# Designing an antibody Fv against an actinomycete polyketide cyclase

The target was a polyketide cyclase from Actinomycetes, possibly a single domain of that protein.

Target sequence: MDWSHYRFVSTWDLPAPPAVVYAHLERVEHYPRWWPQVREVTSADESSETARIRSLLPYTLVVTLRARRRDAPGGVLEVSLTGDLDGWARWTVEPDGAGSRATYEQEVVVRRGLMRVLAVPGRPVFRANHALMMRAGRRGLAARLEAV

Starting Fv: VH: QVQLQQSDAELVKPGASVKISCKASGYNFTKFYIHWAKQKPEQGLEWIGYIQPRNGNTKYNEKFKGKATLTADKSSSTAYMQLNSLTSEDSAVYFCKRGLGEHWGQGTTLTVSS VL: DIQMTQSPASLSVSVGETVTITCRASENIGNLLAWYQQKQGKSPQLLVYAAYALADGVPSRFSGSGSGTQYSLKINSLQSEDFGSYYCQHLFTPPGTFGGGTRLEIK

Structure prediction before any mutation:
């Protein structure tokens, strides 16, 4: 029905205990160090950051993140998203043997001007771009966790 | 039961080299980094470097580049640290540890006697 | 390199007292900090990782806290087996430097 609405769910298997994984995911300003598509993260105000994300297409998504829930013992980190994407994202980190399972959930509406640029076939391209971004993020974080 | 068993104490002359071993058992050796640390008598701990046994990748504290060489043998589940051009400043207890330090070797005392 | 400043360097206390040891990092380490206990002549043992998570088998009288650049290890109702040396280490980025240590002695 609403072509600008997207819901994503991804699961990452990671080689570190939940508390270690959570500590890395909470440090959003360090995402550019391990997540190739996250090009830059800068402070927007005292409680929010603006991320610049390089898509598969030749332009940058600009999204402002604001923490809504920080529950380190429970493994839950949730942010609101505004800008080129409006909605929310959530990490849930659970034990999985000697490592962790991190579940990423995101529900967003894509800004109307951006939808015209993403045009035909907008949804399949946007979903493919998201899938590639998530695969690269999993590899980057796993490599960083192994290094420490 | 996870165990890191280090080689016995060494007494060596200045200028020599020594190779300290750290044999892992009770877990999948390739799944965790092995770190090495130095502790001189009545002093703190100093990080030397790590090795990733899966692929042999290493990282060194700049202070120990050229002094220490880290290797691992997957077939024997053993990590090694070679120390070269030994001086009295290298006299210490050397530890290996797994990852976060949930398991440590018992330590290897190196004495460099001039 | 990230410097870890640990205090106090030594502390004389009695059984039953509450002890707090601190570590300051020269930059934000994002709770990627471990605490170790070392008895004389023995290897270190992990007490706390990720600033607050207790390692398996560690008594609940131990707790870790802190964020950013400031971290603490607290020992409630000190027991005779708790005497020894304590070290922090950051696990944020290589090199994972150690604090200078805290020697905990019986008064």
């Amino acid at each position: 029905m609403d072509w600008s609405h997207y819901r994503f769910v991804s699961t990452w298997d990671l080689p570190a205990p939940p508390a270690v994984v959570y500590a890395h995911l909470e440090r959003v300003e360090h995402y550019p160090r391990w997540w190739p598509q996250v090009r830059e993260v800068t402070s927007a105000d005292e409680s929010s950051e603006t991320a610049r994300i390089r898509s598969l297409l030749p332009y940058t998504l600009v999204v402002t993140l604001r923490a809504r829930r920080r529950d380190a013992p429970g493994g839950v980190l949730e942010v609101s998203l505004t800008g080129d994407l409006d909605g929310w994202a959530r990490w849930t980190v659970e034990p999985d043997g000697a490592g962790s399972r991190a579940t990423y959930e995101q529900e967003v509406v894509v800004r109307r001007g951006l939808m015209r640029v993403l045009a035909v076939p907008g949804r399949p391209v946007f979903r493919a771009n998201h899938a590639l971004m998530m695969r690269a993020g999993r590899r980057g974080l796993a490599a960083r966790l192994e290094a420490v | 039961q996870v165990q890191l068993q280090q080689s016995d104490a060494e007494l060596v002359k200045p200028g020599a080299s020594v190779k300290i071993s750290c044999k892992a058992s009770g877990y999948n050796f390739t799944k965790f980094y092995i770190h090495w640390a130095k502790q001189k008598p009545e002093q703190g701990l100093e990080w030397i470097g790590y090795i990733q046994p899966r692929n042999g990748n290493t990282k060194y504290n700049e202070k120990f580049k050229g002094k220490a060489t880290l290797t691992a043998d997957k077939s024997s589940s053993t990590a090694y640290m070679q120390l070269n051009s030994l001086t009295s400043e290298d006299s210490a207890v050397y530890f290996c540890k797994r990852g976060l330090g949930e398991h440590w070797g018992q330590g290897t005392t190196l004495t460099v006697s001039s | 390199d990230i410097q870890m400043t640990q205090s106090p360097a030594s502390l004389s206390v009695s059984v039953g007292e509450t002890v707090t040891i601190t570590c300051r990092a020269s930059e934000n380490i994002g709770n990627l900090l471990a605490w170790y206990q070392q008895k004389q002549g023995k290897s270190p043992q992990l007490l706390v990782y990720a600033a607050y998570a207790l390692a398996d088998g560690v008594p609940s009288r131990f707790s870790g806290s802190g964020s950013g650049t400031q971290y603490s290890l607290k020992i409630n109702s000190l027991q005779s087996e708790d005497f020894g040396s304590y070290y922090c280490q950051h696990l944020f980025t290589p090199p994972g430097t150690f604090g200078g240590g805290t020697r905990l002695e019986i008064k």

The site comprised helical residues A19, V20, A23, H24, H30, R33, A72 and R144 to A147, with loop residues P15 to P17, R27 and the C-terminal V148. Binder residues are marked VH or VL and numbered sequentially along each chain, and unmarked residues are the target's. All structures and binding outcomes were computed, with nothing measured experimentally.

At the start, VH faced the target's C-terminal end and VL lay along the stretch from P17 to H30. Each variant was built on the best design so far, called the parent sequence.

1. With VL L32Y and VL Y52I applied, binding to the target was predicted to be reduced. In the parent sequence, VL L32 in CDR-L1 had rested against A23 and H24, and VL Y52 in CDR-L2 against A72. Both positions changed in size and shape, but the variant could not be placed reliably, so its contacts offered no explanation. Neither edit was kept.

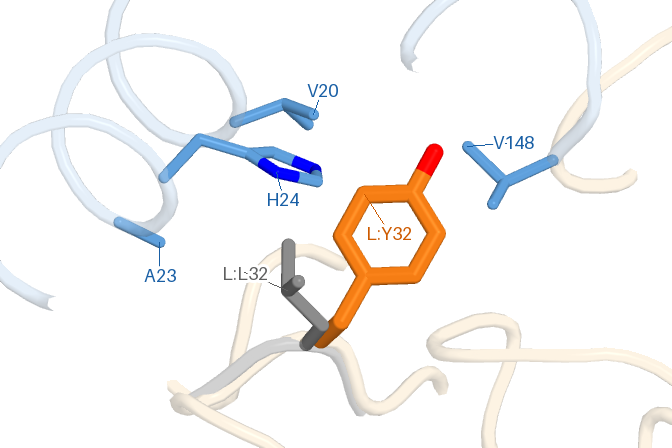
VL L32Y laid onto the earlier design's pose near V20, A23, H24 and V148, with the old side chain gray, the new one orange and target residues blue. Only one of the repeated predictions is pictured each time, with dashes for its possible hydrogen bonds; the discussion ignores those that don't recur across predictions.

2. The predicted affinity with VH G99P was an improvement over the parent sequence. The CDR-H3 glycine had made no lasting contact, whereas proline packed against E146. The VH Y33 backbone gained a hydrogen bond to E146, and VH H35 bonded to the E146 backbone and met A147. The salt bridge from VH R54 to E146 was lost, as was packing of VH L100 on V20 and VL Y52 on A72. Proline probably helped by adding nonpolar surface and stiffening the loop. The edit was carried forward.

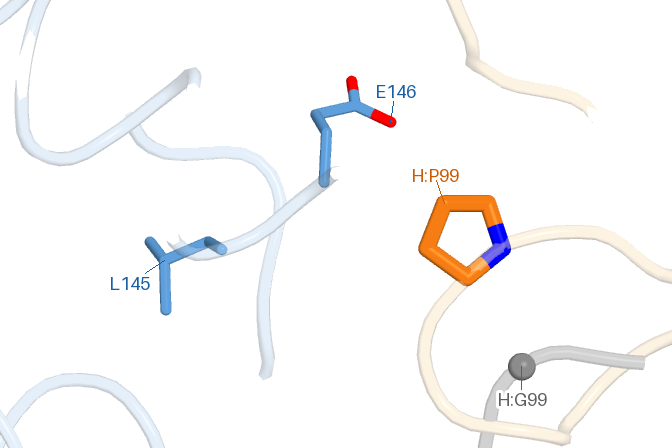
VH G99P beside target residues L145 and E146.

3. With VL I29L, VL Y52F and VL L91F, modelled binding came out weaker than for the parent sequence. VL 29 grazed R27 with either side chain, and VL 52 lost its faint contact with A19 and A72. In CDR-L3, VL L91 had made a backbone hydrogen bond to H24, while phenylalanine only brushed V148. Contacts from VH to E146 also rearranged, suggesting a shift in the whole fit. No single edit could be blamed, and all were dropped.

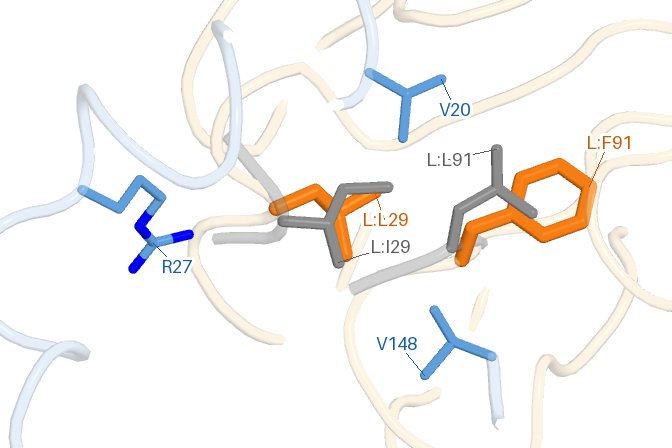
VL L91F and VL I29L with target residues V20, R27 and V148.

4. Model output for VH F32L, VH Y33G and VL N28L indicated severely impaired binding. In CDR-H1, VH Y33 had packed against E146 and A147 and bonded to E146 through its backbone. VH F32 had only skimmed P15 and E146, as VL N28 had R27. No dependable pose emerged. Replacing a contacting ring with flexible glycine was a plausible cause, though it was not tested alone. The parent sequence stayed.

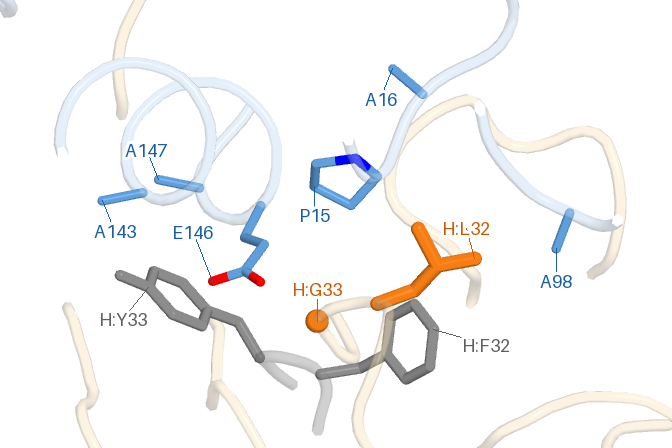
VH Y33G and VH F32L with target residues P15, A16, A98, A143, E146 and A147.

5. With VH K31N and VH P99D applied, predicted binding was greatly reduced. VH K31 had lain at the edge of E146 and VH P99 had packed against it, but the variant's position was too uncertain to assign contacts. Removing a positive charge and adding a negative one near a glutamate may have been unfavorable, as may losing proline's rigidity. Both edits were discarded.

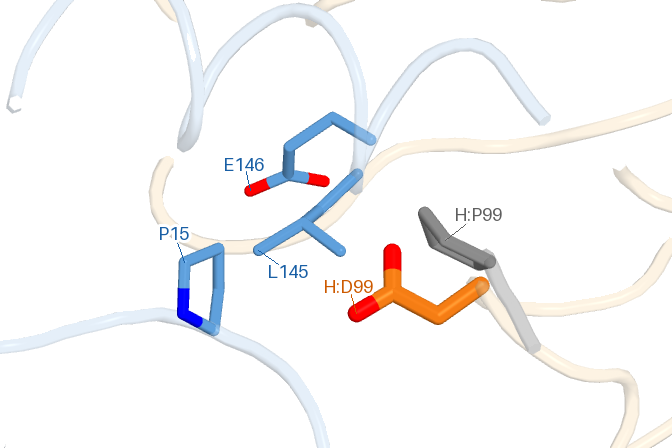
VH P99D laid onto the earlier design's pose near target residues P15, L145 and E146.

6. The computed affinity with VH K31R showed no real departure from the parent sequence. Arginine preserved the positive charge and, like lysine, made only glancing contact with E146. The edit was not adopted.

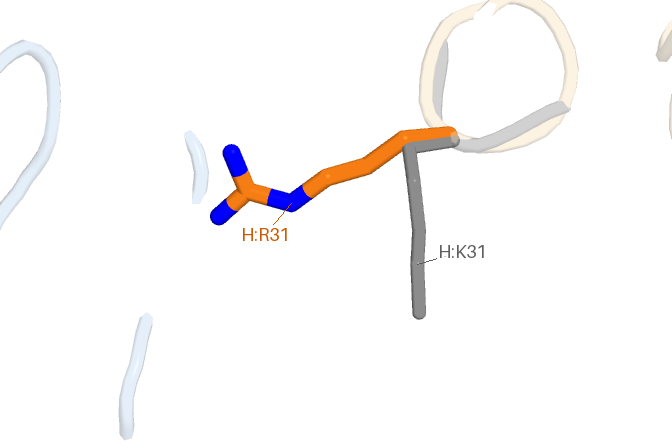
VH K31R, with no target residue close enough to be drawn.

7. With VH N28T, predicted binding came out about equal to the parent sequence. Neither small polar side chain engaged the target steadily from this CDR-H1 position, which fitted the neutral result. Asparagine was retained.

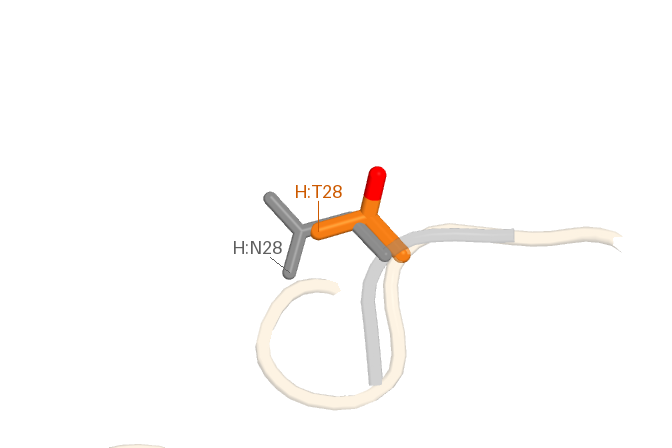
VH N28T, with no target residue near enough to show.

8. Model output for VH K31R with VH F32Q indicated improved binding. Both positions still touched E146 only lightly, and VH 32 lost its slight contact with P15. Arginine alone had been neutral in variant 6, which pointed to the polar glutamine or to the pairing, but the contacts did not explain the gain. Both edits entered the parent sequence.

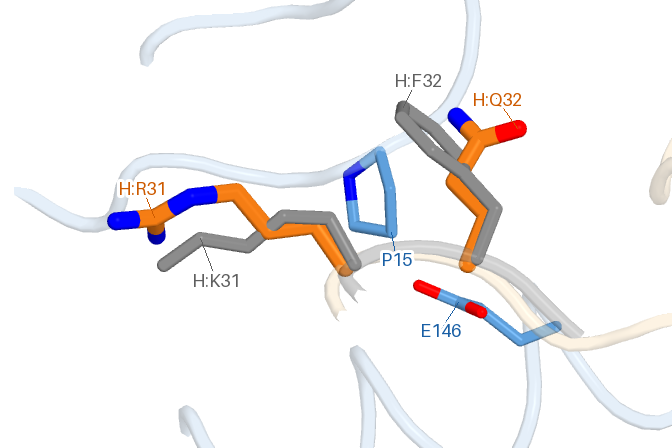
VH F32Q and VH K31R with target residues P15 and E146.

9. With VH Q32F and VL P95E applied, binding was predicted to be greatly enhanced. Where glutamine had brushed E146, the restored phenylalanine packed against P15 and E146. VH R31 now packed against both as well and formed a salt bridge with E146, while VH Y33 and VH H35 gave up earlier contacts with that residue.

VL 95 in CDR-L3 had no steady target contact before or after. Yet VL P95E was the only difference from the neutral variant 6, so it appeared to act indirectly, perhaps by letting the loop and the Fv settle differently. Both edits were kept.

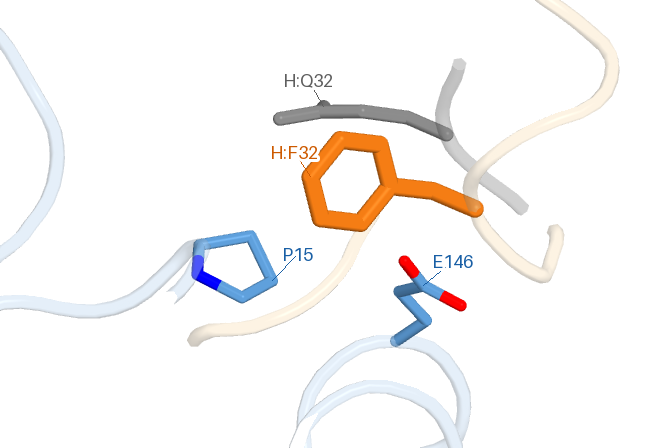
VH Q32F beside target residues P15 and E146.

10. The predicted affinity with VH R31V, VH K97T and VL P94L was a steep decline from the parent sequence. Valine at VH 31 still packed against E146 but lost P15 and, being uncharged, the salt bridge. VH 97 lost a marginal contact with V148, while VL 94 lay against A147 and V148 as either proline or leucine. The missing arginine was a likely contributor, though not isolated here. None of the edits was retained.

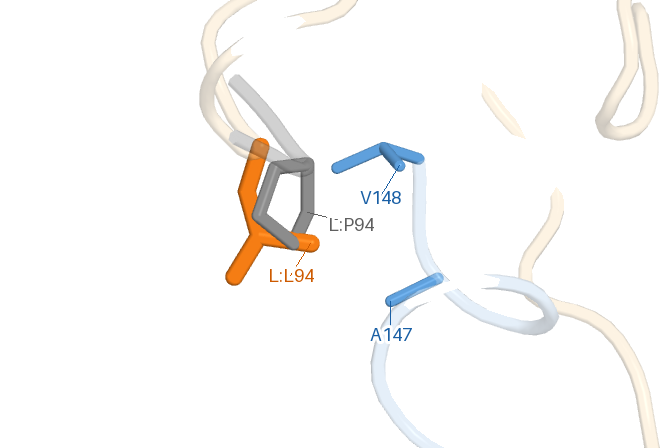
VL P94L beside target residues A147 and V148.

11. With VH L100M and VL L32Y, computed binding came out weaker than for the parent sequence. VH L100 in CDR-H3 had packed against A16, V20 and V148, whereas methionine kept A16 and traded the valines for L145. VL Y32 preserved the contacts with A23 and H24 and added a hydrogen bond to H30. Branched leucine may have suited the valines better, but this tyrosine had also appeared in variant 1, so either edit could have been responsible. Both were dropped.

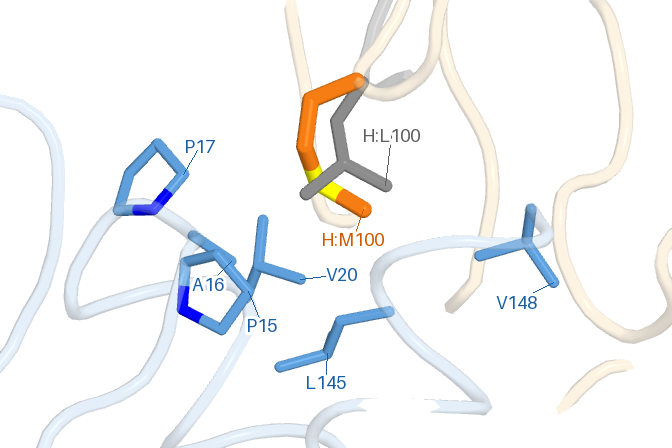
VH L100M with target residues P15, A16, P17, V20, L145 and V148.

12. Model output for VH R31H indicated strongly impaired binding. Histidine, shorter and mostly uncharged, only grazed E146, losing arginine's salt bridge and its packing against P15 and E146. VH R54 regained a salt bridge to E146, evidently without compensating. This single edit suggested that arginine's reach and charge mattered in the fit established by variant 9, and arginine stayed.

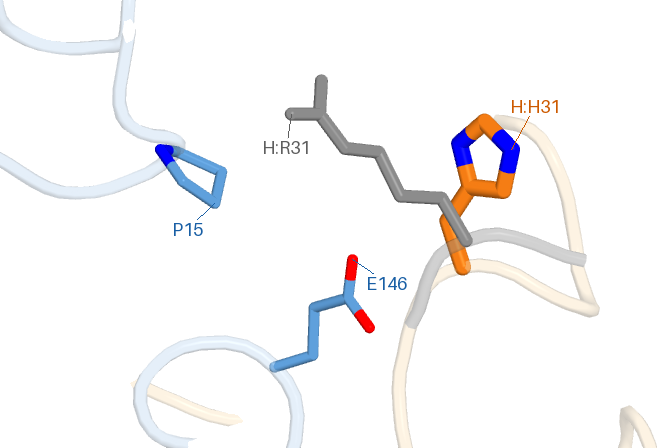
VH R31H beside target residues P15 and E146.

13. With VH F32S, VH L100F and VL L91F applied, predicted binding was sharply reduced. Serine lost the packing of VH F32 against P15 and E146. VH F100 kept leucine's partners, adding L145 and a backbone hydrogen bond with V148, and VL F91 reached V20 as well as V148. However, VH R31 stopped packing against P15 and E146, and VH P99 against E146, although VH Y33 regained that contact. The larger rings may have displaced the target, or serine may have left VH R31 unsupported. The parent sequence was unchanged.

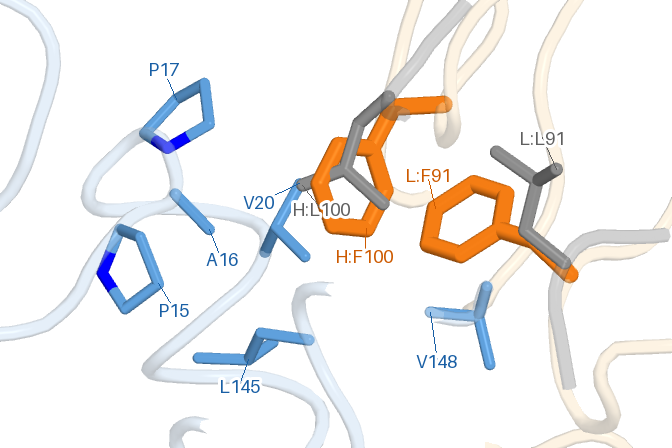
VH L100F and VL L91F with target residues P15, A16, P17, V20, L145 and V148.

14. The computed affinity with VH Y33F, VL N28G and VL Y49M was an improvement over the parent sequence. VH F33 kept tyrosine's backbone hydrogen bond with E146 and its packing against A147, so the hydroxyl appeared dispensable. VL 28 had no steady contact either way. At framework position VL 49, flexible, nonpolar methionine covered P17 and V20 as tyrosine had. The unchanged contacts did not account for the gain or single out an edit. All were kept.

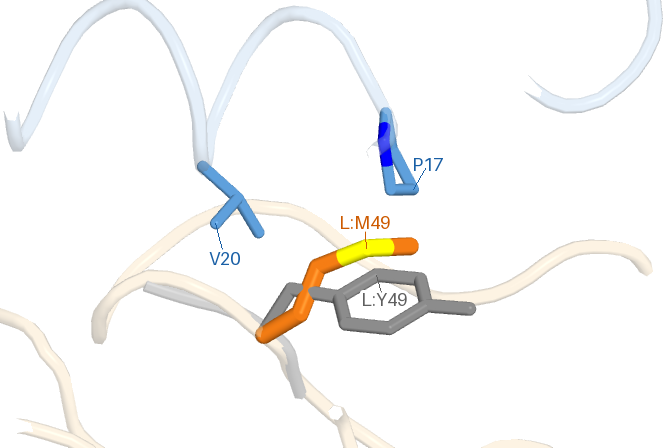
VL Y49M beside target residues P17 and V20.

Variant 14 was the best design overall, with a confidently modelled interface and far better predicted binding than the start. It carried VH K31R, VH Y33F, VH G99P, VL N28G, VL Y49M and VL P95E.

Final Fv: VH: QVQLQQSDAELVKPGASVKISCKASGYNFTRFFIHWAKQKPEQGLEWIGYIQPRNGNTKYNEKFKGKATLTADKSSSTAYMQLNSLTSEDSAVYFCKRPLGEHWGQGTTLTVSS VL: DIQMTQSPASLSVSVGETVTITCRASEGIGNLLAWYQQKQGKSPQLLVMAAYALADGVPSRFSGSGSGTQYSLKINSLQSEDFGSYYCQHLFTPEGTFGGGTRLEIK

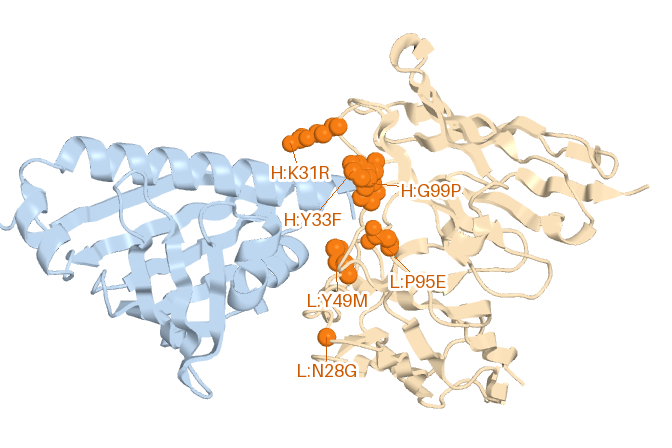
The whole final complex, with the target pale blue, the binder pale orange and side chains that differ from the start as orange spheres.

The predictions favored a close grip on the target's C-terminal end. Arginine at VH 31 paired with E146 and joined VH F32 against P15, while proline at VH 99 covered E146 to V148. A ring at VH 33 lay against A147, with backbone bonding to E146, and VH H35 bonded to the A147 backbone. Glutamate was preferred to proline at VL 95, despite making no steady contact.

Elsewhere, the favored design used largely nonpolar side chains: VH L100 on A16, VL M49 and VL A50 across P17 to V20, VL L32 on H24, VL F92 on H30 and R33, and VL L91 and VL P94 on V148. The clearest thing to avoid was replacing VH R31 once its salt bridge had formed. Aspartate at VH 99, glycine at VH 33, serine at VH 32 and aromatic replacements for the interface leucines also accompanied weaker predicted binding, though only in combination with other edits.